Researcher: The target is the tRNA-binding domain of the phenylalanine--tRNA ligase beta subunit from Corynebacterium glutamicum.

Target sequence: PETTGPLVFGRVETIEELTEFKKPIRHCHVNVGDANGTGELQSIVCGARNFKEGDTVVVSLPGAVLPGDFAISARETYGRMSAGMICSASELGLADKQNSGIITLDPSYGEPGEDAR

Starting minibinder sequence: SQEERDRKETLKHLRELLKLVKQFEKVDEKAEDNGKLTEEDKKEADRLDARIKKYIRKIAKINPRMGIWLASFHDNNFDYLVPFVETLIKKLE

Predicted complex (target, then binder):
Amino acid sequence: PETTGPLVFGRVETIEELTEFKKPIRHCHVNVGDANGTGELQSIVCGARNFKEGDTVVVSLPGAVLPGDFAISARETYGRMSAGMICSASELGLADKQNSGIITLDPSYGEPGEDAR
Amino acid sequence: SQEERDRKETLKHLRELLKLVKQFEKVDEKAEDNGKLTEEDKKEADRLDARIKKYIRKIAKINPRMGIWLASFHDNNFDYLVPFVETLIKKLE
């Protein structure tokens, strides 16, 4: 099955490392254009380490339903708001034989907020 | 049938995995309150994570695609692992 709901390109603006936890935890603010209805940066918690500020990523916003009927909602986690998920290929139902982390893309693939399906 | 036995075995493993991930989260949440984990808590978290990885591998032997899926949440989006596992359990029940 495909993803339904808002799956968009995002640009990673800021990354804060939260070093008190056992898991690698990064609190990010991601530019998703106006796809979130406000135009404000999206607050997202992500544990992946294969991306940096300035990267283009694929973001599932609250209301998205990922493959496996997995509905994305905003959650407070690790003391921070996570209003969406920065996605890996396998989480989107694409082949990812090596679990290569979250998807990072050249900025030419799309603008923040543009449909990434 | 083998498909039915695989489904039931996967479900059993997912239920154990869910318990372990929830237990791990409770240990790590102490850091929210205290700004750090004690050495005892760090050791418990390590034991729980080792078991989490073990159950992901057990599932991967039955269903390699699901194994990669779970490993991705575990490594990249751990904060969504509980609801993801809950979704998988509901689908297989």

Modeller: None of these binders has been made or assayed, so all structures and binding effects are predictions.

Researcher: The first candidate combines N76I and Y80W. Binder Asn76 touches target Gly47, Ala48, Asn99 and Gly101, while binder Tyr80 lies against target Phe70, Arg75 and Met85 and hydrogen-bonds to the Ser73 and Gly84 backbones. Is binding diminished?

Modeller: No, predicted binding is undiminished, and the parent sequence stays. Ile76 keeps its backbone hydrogen bonds but loses the bond to target Asn99. Trp80 gives up the tyrosine's hydrogen bonds and reaches target Ile72, so added packing may offset the losses.

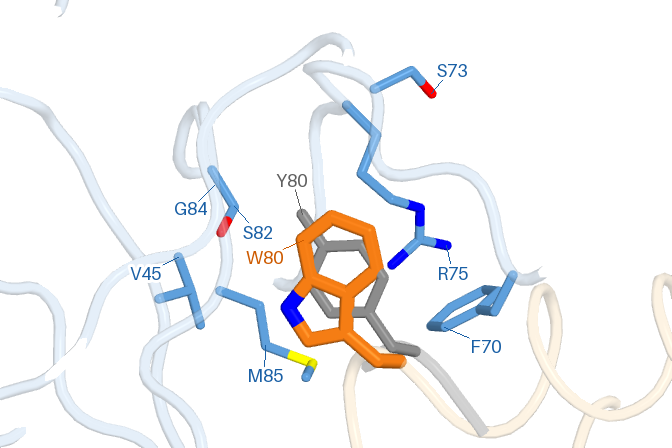
Y80W is shown near target Phe70, Arg75 and Met85, with the old side chain gray, the new one orange and target residues blue. Dashes in these pictures mark polar contacts in a single prediction; some don't hold up in repeat predictions, and the text doesn't count them.

Researcher: In helix 4, binder Asp79 rests against target Thr77 and Tyr78, and its backbone bonds to Arg75. Is D79N tolerated without loss of affinity?

Modeller: Yes, and predicted affinity even improves, so D79N enters the parent sequence. Asn79 keeps the contacts with target Arg75 and Thr77 and touches Val45 in place of Tyr78. A neutral amide probably costs less to bury here than a carboxylate.

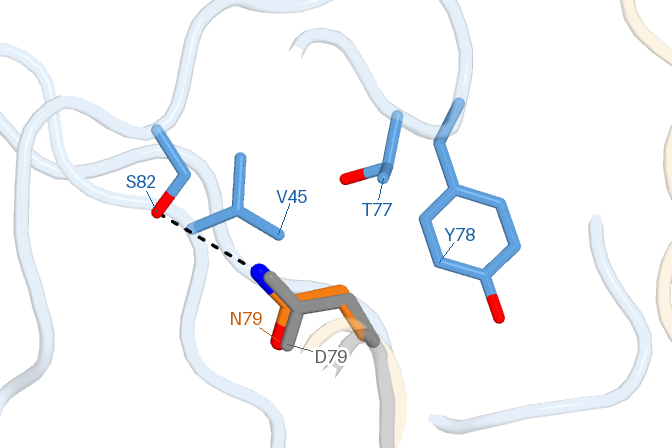
D79N is shown with target Val45, Thr77, Tyr78 and Ser82.

Researcher: In helix 1, binder Glu32 touches target Phe21 and Tyr78 and bonds to the Tyr78 and Gly79 backbones. If we introduce E32I, should we expect improvement?

Modeller: Yes, improvement is expected, and E32I is carried forward. Ile32 fits against target Phe21, Tyr78 and Gly79, while binder Asp28 gains a hydrogen bond to that tyrosine. This aromatic patch seems to value a nonpolar partner above the glutamate's hydrogen bonds.

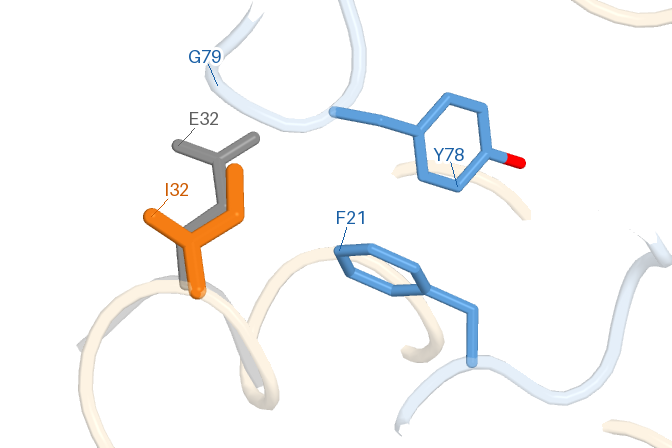
E32I is shown with target Phe21, Tyr78 and Gly79.

Researcher: Binder Ala31 sits against target Glu20 and Phe21. Is binding diminished in the A31M candidate?

Modeller: Yes, predicted binding is diminished, so alanine stays. Methionine reaches no new partner, while binder Asp28 loses its bond to target Tyr78 and binder Glu29 and Ile32 lose some packing. The longer side chain may nudge helix 1 out of position.

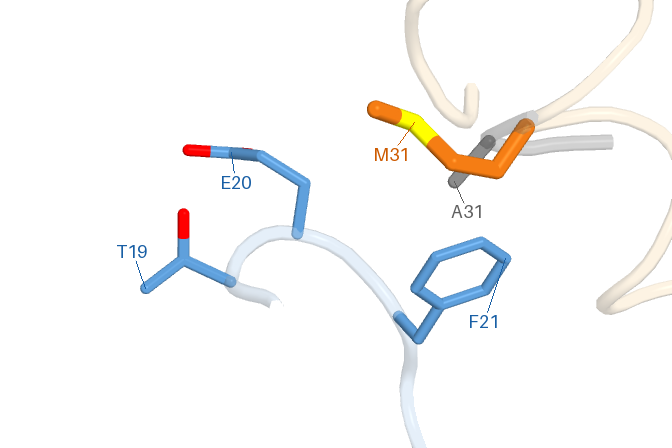
A31M is shown with target Thr19, Glu20 and Phe21.

Researcher: Binder Asp28 touches target Phe21 and hydrogen-bonds to Tyr78 and the Lys22 and Lys23 backbones. Is D28N tolerated?

Modeller: Yes, with computed affinity about unchanged, and the parent sequence keeps aspartate. Asn28 retains the packing and the bond to target Lys22, but not the bonds to Lys23 and Tyr78. The negative charge therefore appears dispensable.

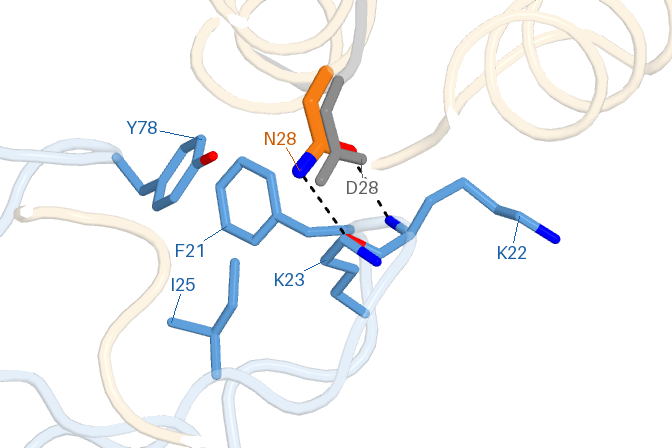
D28N is shown with target Phe21, Lys22, Lys23 and Tyr78.

Researcher: In helix 3, binder His74 hydrogen-bonds to target Lys23. Should we expect H74Y to improve the binder?

Modeller: No, expect no meaningful change, so histidine remains. Tyr74 lies along target Lys23 and bonds to it through the binder backbone, but binder Asp49 loses its salt bridge to that lysine. The gains and losses may cancel.

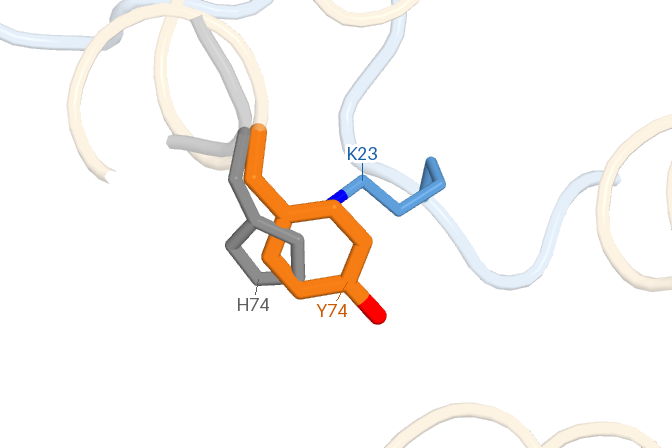
H74Y is shown with target Lys23.

Researcher: In helix 4, binder Lys91 touches target Gly68 and forms a salt bridge with Asp69. Does K91R diminish binding?

Modeller: No, modelled binding is about the same, and lysine stays. Arginine reproduces both interactions, which suggests that either positive side chain suits this acidic spot.

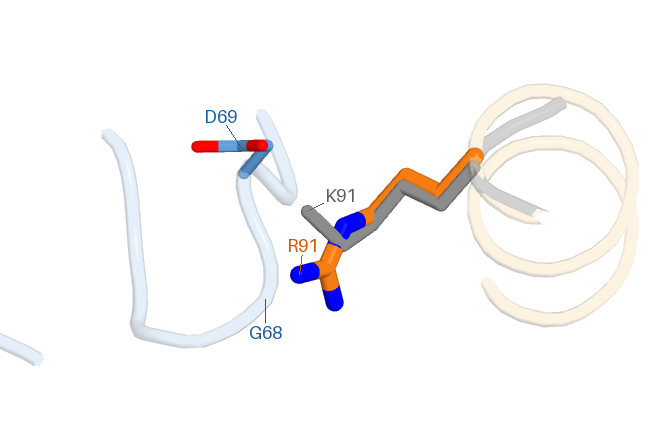
K91R is shown with target Gly68 and Asp69.

Researcher: In helix 2, binder Lys42 lies against target Lys22. Is the charge reversal K42E tolerated?

Modeller: Yes, with predicted affinity essentially unchanged, so the parent sequence stands. Opposite charges might be expected to help, but Glu42 simply rests against target Lys22 without forming a salt bridge. Charge seems to matter little at this position.

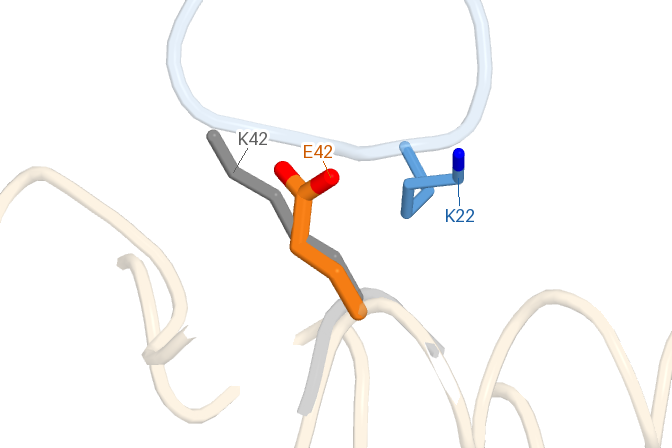
K42E is shown with target Lys22.

Researcher: Binder Asp28 bonds to target Lys22, Lys23 and Tyr78, and binder Asn79 contacts target Val45, Arg75 and Thr77. If we introduce D28S and N79H together, should we expect improvement?

Modeller: No, expect a decline, and neither edit is kept. Ser28 loses the hydrogen bonds and only grazes target Phe21 and Tyr78. His79 keeps the asparagine's contacts and adds a bond to target Ser82. That makes the short serine the likelier cause, though neither edit is seen alone.

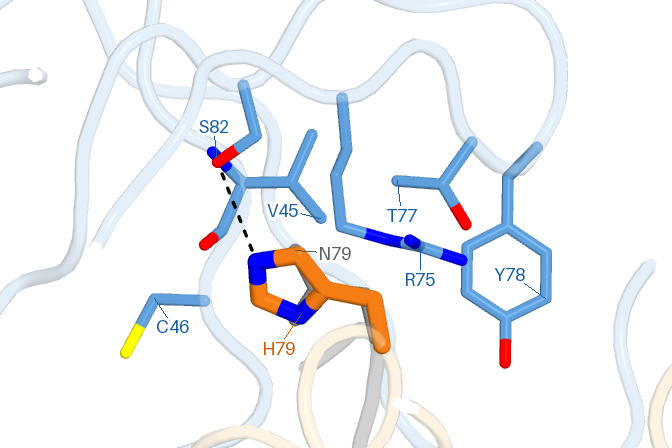
N79H is shown with target Val45, Arg75, Thr77 and Ser82.

Researcher: In helix 3, binder Ile68 only brushes target Ser90, Asp96 and Lys97. Is binding diminished with I68Y?

Modeller: No, it is predicted to hold steady, and isoleucine stays. Tyr68 makes fuller contact with target Asp96 and Lys97, but hydrogen bonds from binder Ala71 to target Asn99 and binder Ser72 to target Ser90 disappear, perhaps offsetting the gain.

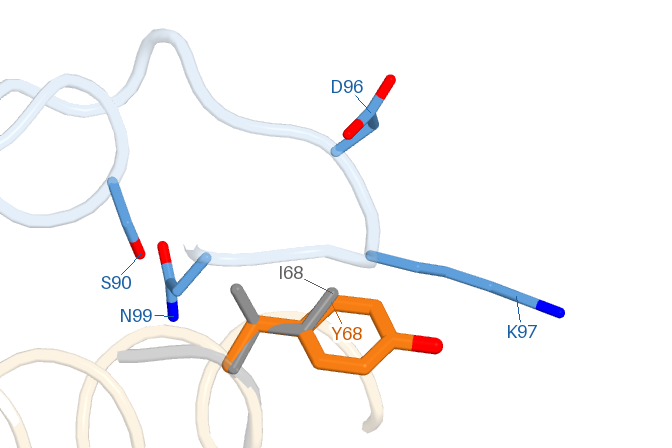
I68Y is shown with target Ser90, Asp96, Lys97 and Asn99.

Researcher: Back at binder Lys42, beside target Lys22, is K42M tolerated without loss of affinity?

Modeller: Yes, computed affinity is much the same, and the edit is not adopted. Met42 hardly reaches target Lys22, and binder Leu37 loses contact with it. With positive, negative and neutral side chains faring alike, position 42 probably contributes little.

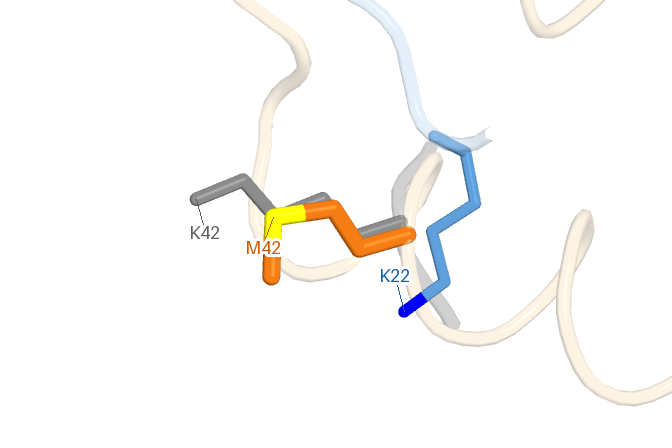
K42M is shown with target Lys22.

Researcher: At the end of helix 3, binder Asn76 pairs backbone to backbone with target Gly47 and Ala48, touches Gly101 and bonds to Asn99. Should N76Y improve the binder?

Modeller: No, expect no real change, so asparagine remains. Tyr76 keeps the backbone pairing, reaches target Ser100 and bonds to the Asn99 backbone. The earlier isoleucine also preserves that pairing, so the main chain may matter most here.

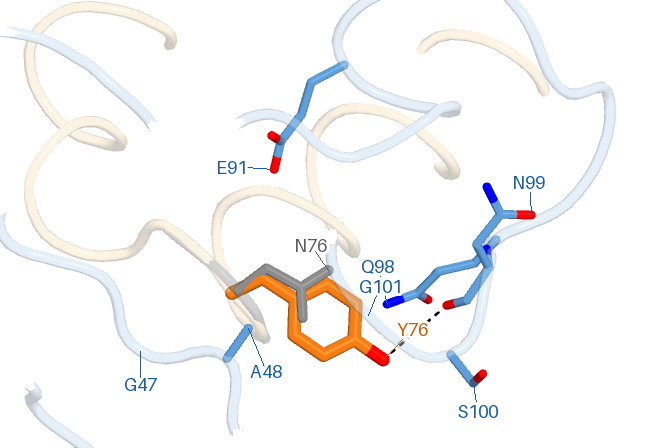
N76Y is shown with target Gly47, Ala48, Asn99, Ser100 and Gly101.

Researcher: In helix 3, binder Phe73 nestles against target Phe70, Met85 and Glu91. Is binding diminished in the F73G candidate?

Modeller: Yes, predicted binding is diminished, and phenylalanine stays. Gly73 retains only a faint contact with target Glu91, and binder Trp69 comes away from target Pro67. Removing the ring probably leaves a hydrophobic gap, and glycine may also loosen the helix.

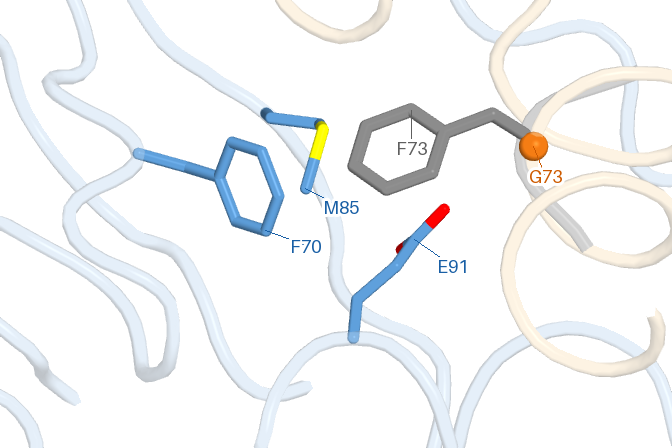
F73G is shown with target Phe70, Met85 and Glu91.

Researcher: Binder Ile32 covers target Phe21, Tyr78 and Gly79. Is I32L tolerated?

Modeller: Yes, with modelled affinity about unchanged, so the parent sequence keeps isoleucine. Leucine meets the same target residues, suggesting that branching matters little for an aliphatic side chain of this size.

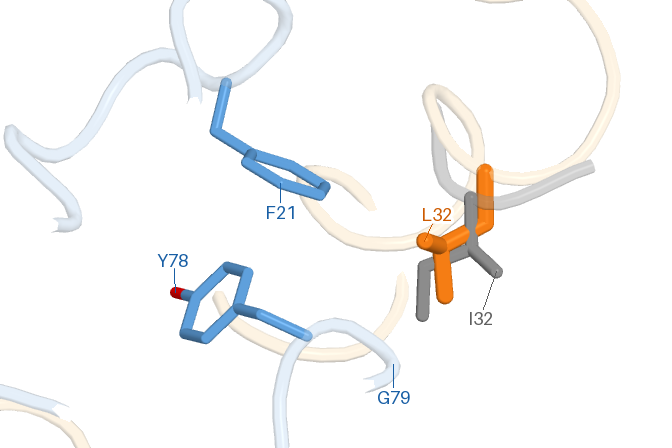
I32L is shown with target Phe21, Tyr78 and Gly79.

Researcher: If we introduce I32F against that same target patch, should we expect improvement?

Modeller: No, expect a decline, and isoleucine stays again. Phe32 touches the same residues, but binder Asp28 loses its bond to target Tyr78, and binder Lys42 parts from target Lys22. The rigid ring may be too bulky to fit without disturbing its neighbours.

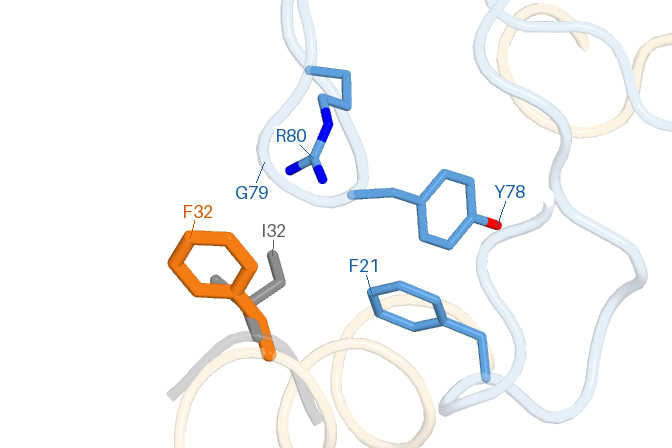
I32F is shown with target Phe21, Tyr78, Gly79 and Arg80.

Researcher: In the loop before helix 4, binder Asn77 touches target Met85 and hydrogen-bonds to Glu91 and the Ile86 backbone. Does N77D diminish binding?

Modeller: No, predicted binding is about level, and asparagine is retained. Asp77 touches target Met85 and Glu91, but loses the hydrogen bonds and puts a negative charge beside that glutamate. The contacts do not explain why this goes unpenalized.

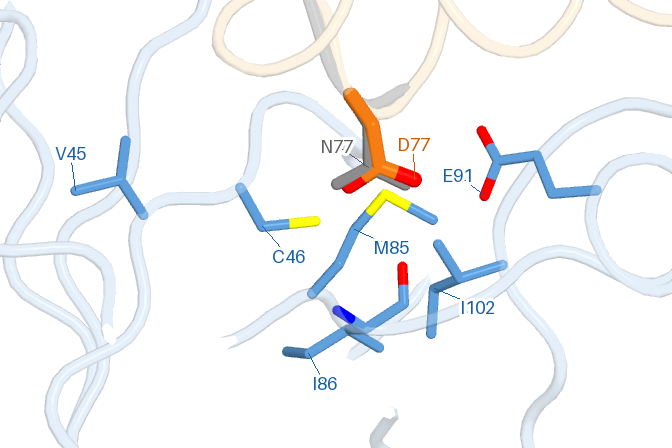
N77D is shown with target Met85, Ile86 and Glu91.

Researcher: Binder Glu29 touches target Tyr78 and bonds to its backbone, while the backbone of binder Ala71 bonds to target Asn99. Are E29F and A71T tolerated together?

Modeller: Yes, and predicted affinity even improves, so both enter the parent sequence. Phe29 lies against target Tyr78 without the hydrogen bond, and Thr71 only skims target Asn99. Binder Asn79 and Tyr80 gain packing with target Tyr78 and Ser82, respectively. Contact between aromatic rings is a plausible reason, but neither edit can be credited alone.

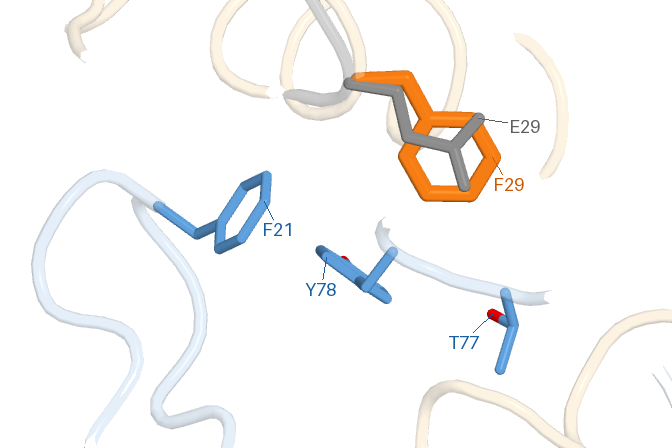
E29F is shown with target Phe21, Thr77 and Tyr78.

Researcher: Which candidate is best overall?

Modeller: The one carrying E29F, E32I, A71T and D79N. It is predicted to be far better than the start, and its interface is modelled with confidence.

Its sequence is: SQEERDRKETLKHLRELLKLVKQFEKVDFKAIDNGKLTEEDKKEADRLDARIKKYIRKIAKINPRMGIWLTSFHDNNFNYLVPFVETLIKKLE

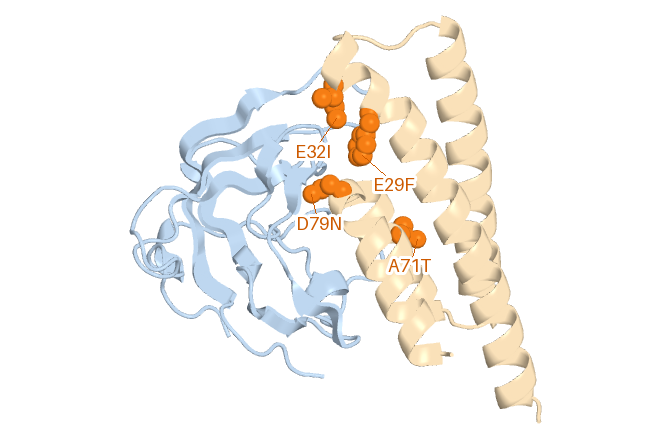
The final complex is shown with the target pale blue, the binder pale orange and side chains that differ from the start as orange spheres.

Researcher: What does this target want from a binder?

Modeller: The predictions favor nonpolar cover for target Phe21 and Tyr78: isoleucine or leucine at binder position 32, a small alanine at 31, and Phe29 when paired with Thr71. Aspartate or asparagine at 28 supplies hydrogen bonding alongside. They also favor binder Phe73 against target Phe70 and Met85, and neutral asparagine over aspartate at binder position 79.

The modelled interface also rests on backbone pairing at binder position 76, an aromatic ring at 80, and lysine or arginine at 91 facing target Asp69. Binder Asp46 and Asp49 form salt bridges with target Lys22 and Lys23, and binder Trp69 and Ser72 engage the region around target Ser90, though no candidate varies them.

The predictions argue against methionine at binder position 31, glutamate or phenylalanine at 32, glycine at 73, and D28S combined with N79H. Larger side chains at 68, 74 and 76 bring no predicted benefit, even where they add contact.